The target is a UPF0033 domain-containing protein from Sulfolobaceae.

Target sequence: MIEEMDLTSFECPEPFMKVVAKLMKIENGELKIRYKDPKCREMLLEAMKLMNCKVLEDSQQDGIFFMHIKKESSSSEKPKKIELTGGC

Starting antibody Fv, numbered sequentially along each chain: VH: QVQLVQSGAEVKKPGASVKLSCKASGYTFTGYYIHWVRQAPGQSLEWLGWIHPKVGVTQYSQKFQDRVTITRDTSARTSYMELSSLRSGDTAVYFCARAKSYLLFSILDYWGKGTLVTVSS VL: DIQMTQSPDSLAVSLGERATINCKSSQSLYVDYLGENLLAWYQQKPGQPPKVLIYWASNRASGVPDRFSASGSGTDFTLTISSLQAADVAVYYCHQSLDYPRTFGQGTKVEIK

Modelled complex:
Amino acid sequence: MIEEMDLTSFECPEPFMKVVAKLMKIENGELKIRYKDPKCREMLLEAMKLMNCKVLEDSQQDGIFFMHIKKESSSSEKPKKIELTGGC
Amino acid sequence: QVQLVQSGAEVKKPGASVKLSCKASGYTFTGYYIHWVRQAPGQSLEWLGWIHPKVGVTQYSQKFQDRVTITRDTSARTSYMELSSLRSGDTAVYFCARAKSYLLFSILDYWGKGTLVTVSS
Amino acid sequence: DIQMTQSPDSLAVSLGERATINCKSSQSLYVDYLGENLLAWYQQKPGQPPKVLIYWASNRASGVPDRFSASGSGTDFTLTISSLQAADVAVYYCHQSLDYPRTFGQGTKVEIK
């Protein structure tokens, strides 16, 4: 299912936070988002990589950014666990 | 080795501002969020906000949003936290701490030693 | 805001005995996508910053002794020190990272009896 999110009324980090929150609630699907704050692009790309989501489109036109995100069913694919180096 | 070195203690009067620093070393500065957390004497920890040091984007606690500003200087590998309109209730130790990623940015694996800010007449 | 409530507020335990600390959140911290609870435990010794012991409810951070373990899911979480040592005298905090603002429990002070 493809869902559209118009986030052009928000400043970063809010578009980033809303997209990540949405992706955390769905098992699979696609999002087509639009947003205006260019600072969110790098944060979104960073998050999509960590969540193993595919970015099918990442473009801009007339000051509006578009990103098409696909999340596949991946109950066996979690974000990598980190090793905390608290005693280095 | 990872270190977060914080600036020295401050004594301020009500109504003033304070700007604290947190200098990072031993890791890629832009790869980790910096969080600021405070602890009033004898009290629990209270989250103030974070900054994404590569992009400079911040998120603040609503309680402090009108008074707190978190910034960074990537070339100096330093984050700053400024708190304005100080009152006696702002007396606390202010910590910086790092978190690796969005999904994990609340796991604060290295902390600075903290900076005591005392607000008194 | 997600409230984090610890019990007890303080606890005195003889050396070598078990210490048990509970933490309750006002809403579930479980995230289906991760299969994890976004709950961490921190240790704070006097005059020191906090140190992470446990992340995602049950995972020991690197360098944390085996006597520290943790369990729980949803809203109820437990930190256990199986055999208390002098070095474990500290205040322990639970911390949720599910929602903003990030919040800590009020702390549990552990002392030697």
């Amino acid at each position: 299912m493809i869902e559209e999110m118009d986030l052009t009324s928000f400043e970063c980090p809010e578009p980033f936070m809303k997209v990540v929150a949405k992706l955390m609630k769905i098992e699979n699907g696609e999002l087509k988002i639009r947003y205006k704050d260019p600072k969110c692009r790098e944060m979104l790309l960073e998050a999509m990589k960590l969540m193993n989501c595919k970015v099918l489109e990442d473009s801009q036109q007339d000051g509006i950014f578009f990103m098409h995100i696909k999340k596949e069913s991946s109950s066996s694919e979690k974000p990598k666990k980190i090793e905390l180096t608290g005693g280095c | 080795q990872v270190q977060l070195v914080q600036s020295g203690a401050e004594v301020k009067k009500p109504g003033a501002s304070v700007k604290l620093s947190c200098k990072a070393s031993g890791y890629t500065f832009t790869g980790y969020y910096i969080h600021w957390v405070r602890q009033a004497p004898g009290q629990s920890l209270e989250w103030l906000g974070w900054i994404h040091p590569k992009v400079g984007v911040t998120q603040y606690s609503q309680k402090f949003q009108d008074r707190v500003t978190i910034t960074r200087d990537t070339s100096a590998r330093t984050s700053y936290m400024e708190l304005s309109s100080l009152r006696s209730g702002d007396t606390a130790v202010y910590f910086c701490a790092r978190a690796k990623s969005y999904l994990l940015f609340s796991i604060l694996d290295y902390w600075g030693k903290g900076t005591l800010v005392t607000v008194s007449s | 805001d997600i409230q984090m409530t610890q019990s007890p507020d303080s606890l005195a335990v003889s050396l070598g005995e078990r210490a048990t600390i509970n933490c309750k959140s006002s809403q579930s911290l479980y995230v289906d996508y991760l299969g994890e609870n976004l709950l961490a435990w921190y240790q704070q010794k006097p005059g020191q910053p906090p140190k992470v012991l446990i992340y995602w409810a049950s995972n020991r951070a690197s360098g944390v002794p085996d006597r520290f373990s943790a369990s729980g899911s949803g809203t109820d979480f437990t930190l256990t020190i199986s055999s208390l040592q002098a070095a474990d005298v500290a205040v322990y905090y639970c911390h949720q990272s599910l929602d903003y603002p990030r919040t800590f429990g009020q702390g549990t002070k552990v002392e030697i009896k």

All structures and binding outcomes here are predicted, not measured.

## Mutant 1

VH valine 55 goes to alanine and VH aspartate 109 to leucine. Val55 rests against target Lys39 and Glu42; Asp109 grazes target Leu84 and Gly86. In terms of predicted binding, the swaps make the binder far inferior to the starting design. No reliable pose emerges, so the cause is unclear, though alanine may be too small to keep valine's packing.

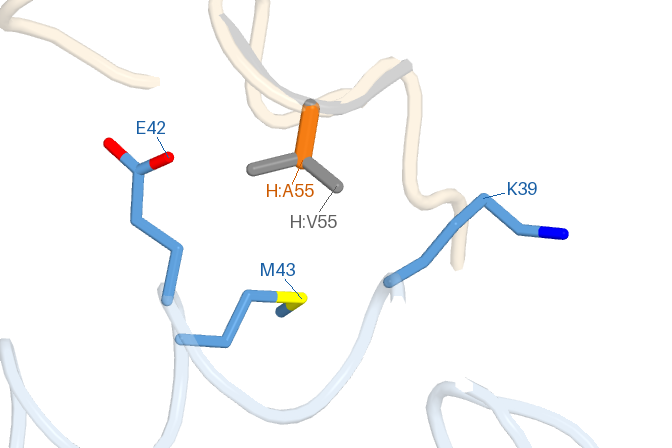
VH valine 55 to alanine, overlaid on the earlier pose (old side chain gray, new orange), with target Lys39, Glu42 and Met43 in blue. Throughout, dashed lines are the polar contacts of just the one model drawn; the text counts only contacts that most of the models share.

## Mutant 2

VH histidine 52 goes to tyrosine and VL glycine 35 to lysine. His52 touches target Met43 and hydrogen-bonds to Glu46; Gly35 has no stable contact. In this binder, the swaps boost predicted binding, giving a new running best. The pose shifts, and Tyr52 keeps both contacts while also packing against Glu46. Its larger ring may cover this helix better, while Lys35 finds no steady partner.

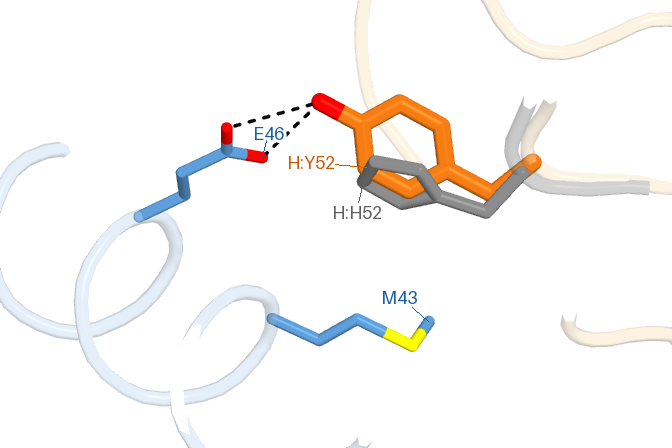
VH histidine 52 to tyrosine, with target Met43 and Glu46.

## Mutant 3

VL tyrosine 33 goes to leucine and VL glutamate 36 to isoleucine. Tyr33 lies against target Met51 and Lys71; Glu36 forms a salt bridge with target Lys78. Basically, the swaps push predicted binding sharply downward. The binder cannot be placed confidently, perhaps because CDR-L1 loses a ring and a charge pair together.

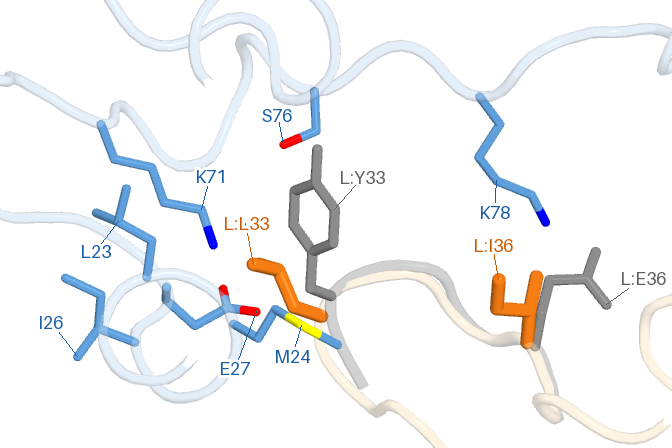
VL tyrosine 33 to leucine and glutamate 36 to isoleucine, overlaid on the earlier pose, with target Met24, Lys71 and Lys78.

## Mutant 4

VH tyrosine 52 returns to histidine and VL tyrosine 33 goes to leucine. The former contacts target Met43 and Glu46, the latter target Met51 and Lys71. This binder is a much weaker predicted hit than the running best. His52 keeps only Met43 and Leu33 only Met51, suggesting that one or both positions need tyrosine's reach.

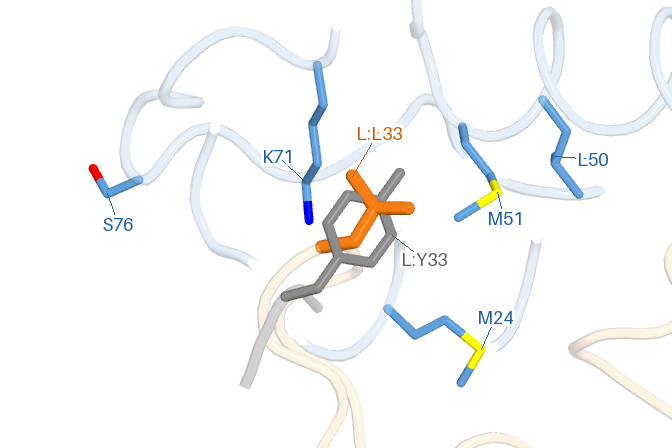
VL tyrosine 33 to leucine, with target Met24, Met51 and Lys71.

## Mutant 5

VH tyrosines 33 and 102 both go to phenylalanine. Tyr33 touches target Met43, and Tyr102 target Phe16 and Met17. The expected effect is that binding gets weaker. Phe33 stays on Met43, but Phe102 moves to target Leu50. One or both hydroxyls may help position the loops.

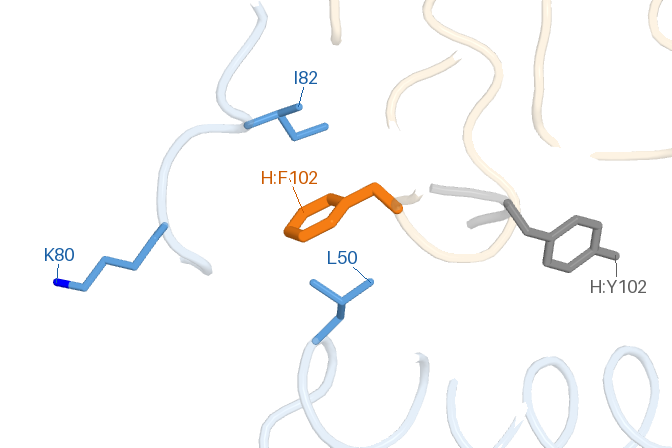
VH tyrosine 102 to phenylalanine, the old binder overlaid on the new pose, with target Leu50, Lys80 and Ile82.

## Mutant 6

VH glycine 26 goes to lysine and VL glutamate 36 to tryptophan. Gly26 has no lasting contact; Glu36 pairs with target Lys78. In modelled binding, the swaps make this design inferior to the running best. Lys26 gains nothing and Trp36 only brushes target Pro79, so bulk apparently fails to replace the salt bridge.

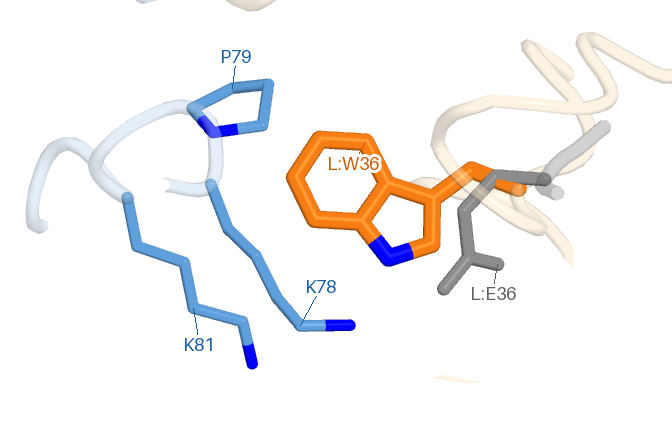
VL glutamate 36 to tryptophan, with target Lys78, Pro79 and Lys81.

## Mutant 7

VH valine 55 goes to phenylalanine and VH phenylalanine 105 to tryptophan. Val55 meets target Lys39, Glu42 and Met43; Phe105 meets target Leu50, Pro79 and Ile82. In this binder, the swaps reduce predicted binding. Phe55 adds no partners, and Trp105 slides to target Lys80, Lys81, Ile82 and Leu84. VH Trp50, Lys54 and Ile107 lose some packing, possibly crowded by the larger rings.

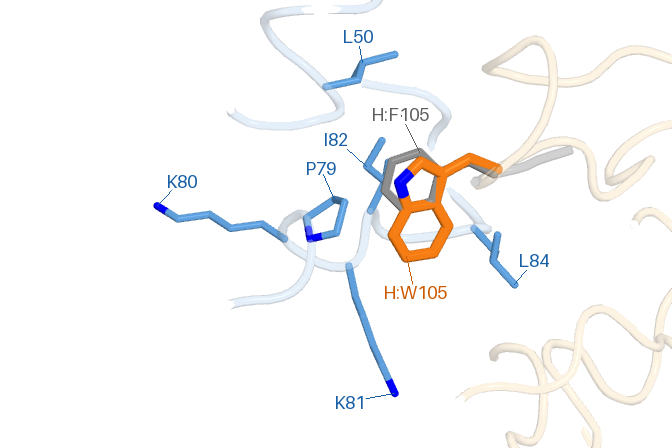
VH phenylalanine 105 to tryptophan, with target Leu50, Pro79, Ile82 and Leu84.

## Mutant 8

VL tyrosine 55 goes to leucine and VL serine 62 to phenylalanine. Framework Tyr55 touches target Ile82; Ser62 skims target Leu84 and Thr85. Basically, the swaps push predicted binding far upward, and this becomes the running best. Leu55 settles against Leu84 and Phe62 against Thr85, while VH Leu103 gains target Ala47. A better hydrophobic fit along the target's C-terminal loop is plausible, though neither swap is tested alone.

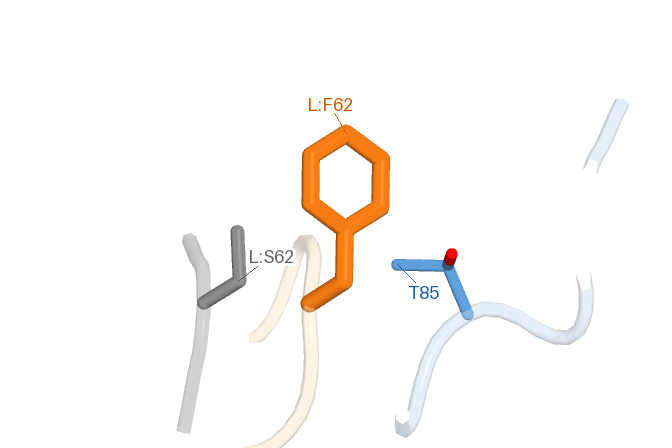
VL serine 62 to phenylalanine, with target Thr85.

## Mutant 9

VH tyrosine 52 goes to valine and VH arginine 98 to asparagine. Tyr52 holds target Met43 and Glu46; Arg98 hydrogen-bonds to the backbone of target Gly86. This binder is a far weaker computed hit than the running best. In a shifted pose, Val52 keeps only Met43 and Asn98 has no steady contact. Both hydrogen bonds vanish, probably because valine is nonpolar and asparagine too short.

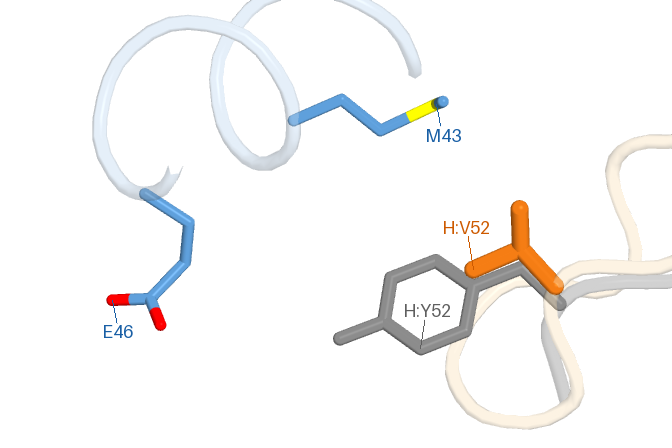
VH tyrosine 52 to valine, with target Met43 and Glu46.

## Mutant 10

VH aspartate 109 goes to glutamate and VL leucine 55 to lysine. Asp109 grazes target Glu83 through Thr85; Leu55 sits against target Leu84. The predicted effect is that binding gets weaker. The pose moves, Glu109 nears the likewise negative Glu83, and Lys55 only brushes that residue. Repulsion and lost hydrophobic packing may both contribute.

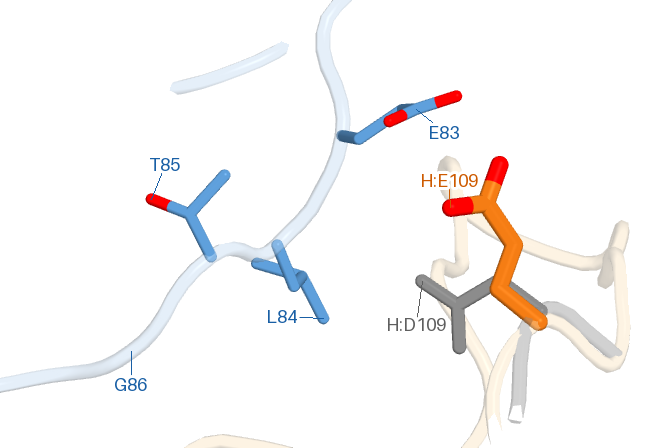
VH aspartate 109 to glutamate, with target Glu83 through Gly86.

## Mutant 11

VH phenylalanine 105 goes to isoleucine and VH aspartate 109 to histidine. Phe105 now lacks a stable contact, and Asp109 skims target Glu83 through Thr85. In terms of computed binding, the swaps leave the binder far inferior to the running best. His109 gains packing against Thr85 while VH Tyr110 loses it, and Ile105 gains nothing. These contacts do not explain so large a drop.

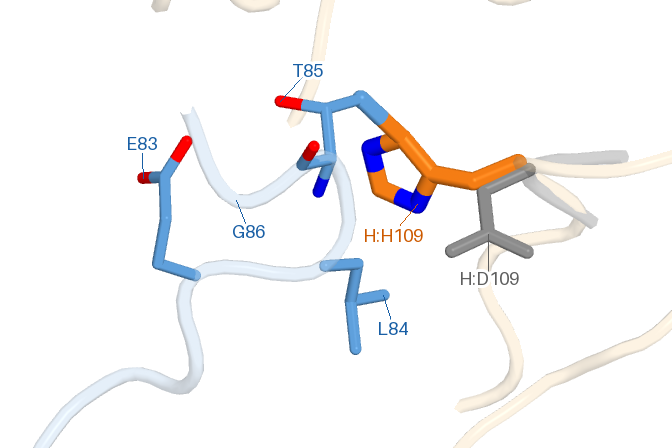
VH aspartate 109 to histidine, with target Glu83 through Gly86.

## Mutant 12

VH tyrosine 110 goes to aspartate and VL tyrosine 33 to arginine. Tyr110 touches target Thr85 and hydrogen-bonds to its backbone; Tyr33 covers target Met24 and Met51. Here the swaps greatly reduce modelled binding. The pose shifts and Asp110 disengages. Arg33 hydrogen-bonds to the Met24 backbone but leaves Met51 and lies beside target Lys71, where like charges probably repel.

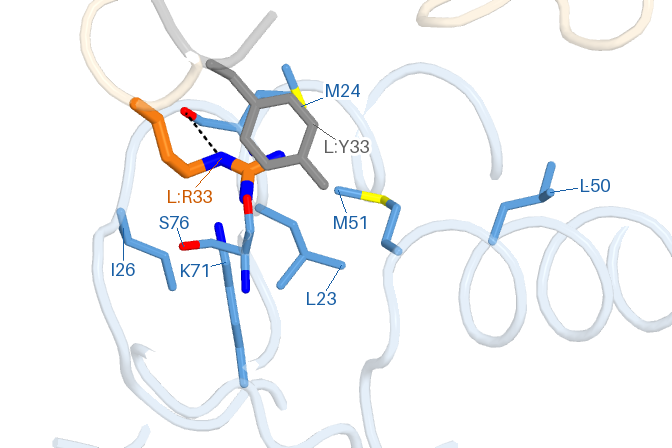
VL tyrosine 33 to arginine, with target Met24, Met51 and Lys71.

## Mutant 13

VH tyrosine 33 goes to tryptophan and VH serine 101 to glutamate. Tyr33 just reaches target Met43; Ser101 has no steady partner. Basically, predicted binding goes nowhere, and the running best stays. Trp33 packs more fully against Met43, Glu101 finds no partner, and VH Tyr110 loses target Thr85, so gains and losses may cancel.

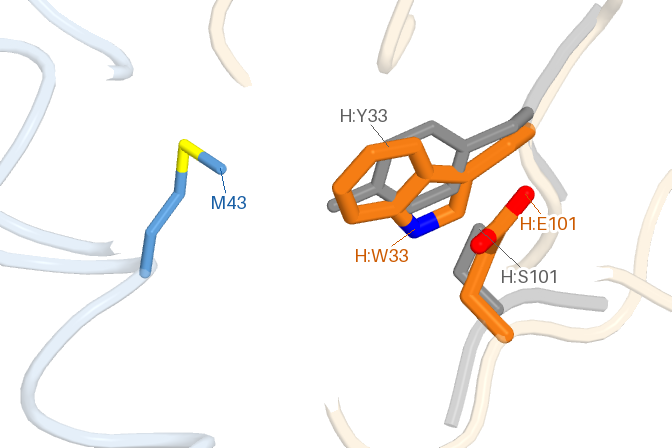
VH tyrosine 33 to tryptophan and serine 101 to glutamate, with target Met43.

## Mutant 14

VL valine 31 goes to leucine and VL phenylalanine 62 returns to serine. Val31 grazes target Met24; Phe62 rests on target Thr85. This binder is a stronger predicted hit than the running best and replaces it. Leu31 packs against Met24 and Ser62 lets go. In the shifted pose, VH Gly31 and Ser101 form backbone hydrogen bonds with target Gly87 and Thr85, respectively. Leucine's reach and a reseated target tail may both help.

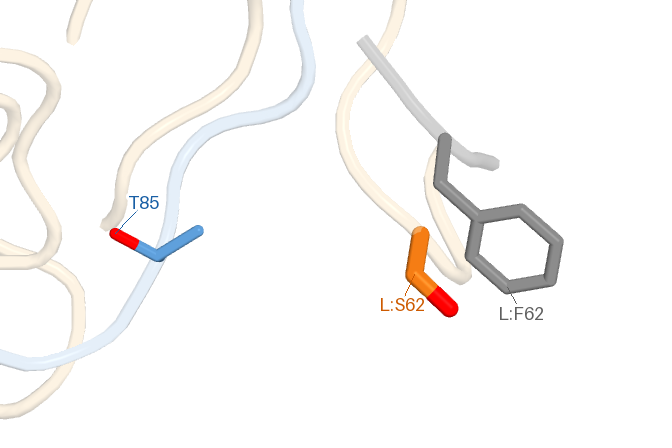
VL phenylalanine 62 to serine, with target Thr85.

## Mutant 15

VH leucine 103 goes to tyrosine and VH isoleucine 107 to tryptophan. Leu103 nestles among target Met24, Ala47, Leu50 and Met51 and shares a backbone hydrogen bond with Cys88; Ile107 touches target Leu84. The expected effect is that binding weakens. The pose shifts: Tyr103 hydrogen-bonds to the Leu50 backbone but loses Met24, Ala47 and Cys88, and Trp107 disengages. The rings may be too bulky for these sites.

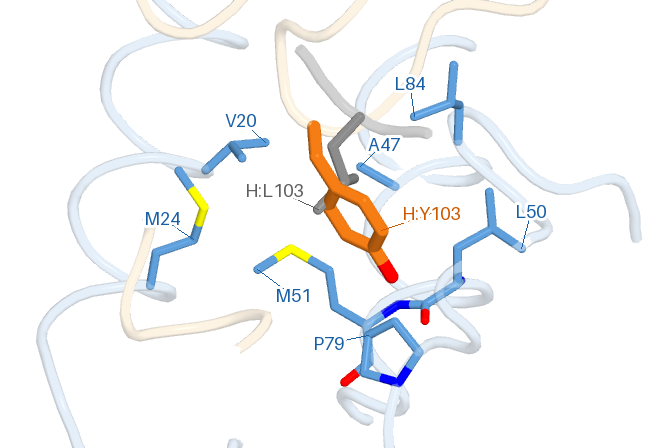
VH leucine 103 to tyrosine, with target Met24, Ala47, Leu50 and Met51.

## What the target wants

Mutant 14 is the overall best, predicted to bind far better than the start. It carries VH histidine 52 to tyrosine and, in VL, valine 31 to leucine, glycine 35 to lysine and tyrosine 55 to leucine.

Final sequence: VH: QVQLVQSGAEVKKPGASVKLSCKASGYTFTGYYIHWVRQAPGQSLEWLGWIYPKVGVTQYSQKFQDRVTITRDTSARTSYMELSSLRSGDTAVYFCARAKSYLLFSILDYWGKGTLVTVSS VL: DIQMTQSPDSLAVSLGERATINCKSSQSLYLDYLKENLLAWYQQKPGQPPKVLILWASNRASGVPDRFSASGSGTDFTLTISSLQAADVAVYYCHQSLDYPRTFGQGTKVEIK

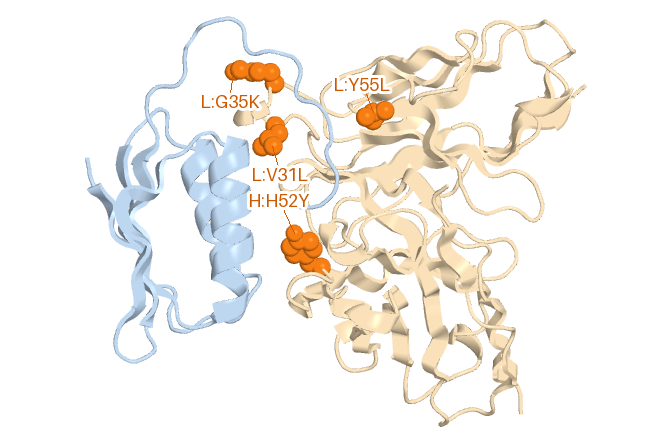
The final complex, target pale blue and binder pale orange, with side chains that differ from the start as orange spheres.

Because the swaps come in pairs, preferences at single positions are inferred. On the target's helices, the predictions favor VH Tyr52 against Met43 and Glu46, with compact VH Val55 alongside and positive VH Lys54 pairing with Glu42 and Glu46. The hydrophobic patch around target Met24 and Met51 suits leucines at VH 103 and VL 31 and a tyrosine at VL 33. Along the target's tail, the predictions favor aliphatic VL Leu55 and VH Ile107 around Leu84, plus backbone hydrogen bonds from the VH loops.

They disfavor replacing VH Tyr52 or VL Tyr33, putting large rings at VH 55, 103 or 107, and bringing like charges near target Lys71 or Glu83. They also favor keeping VH Asp109, despite its light contacts.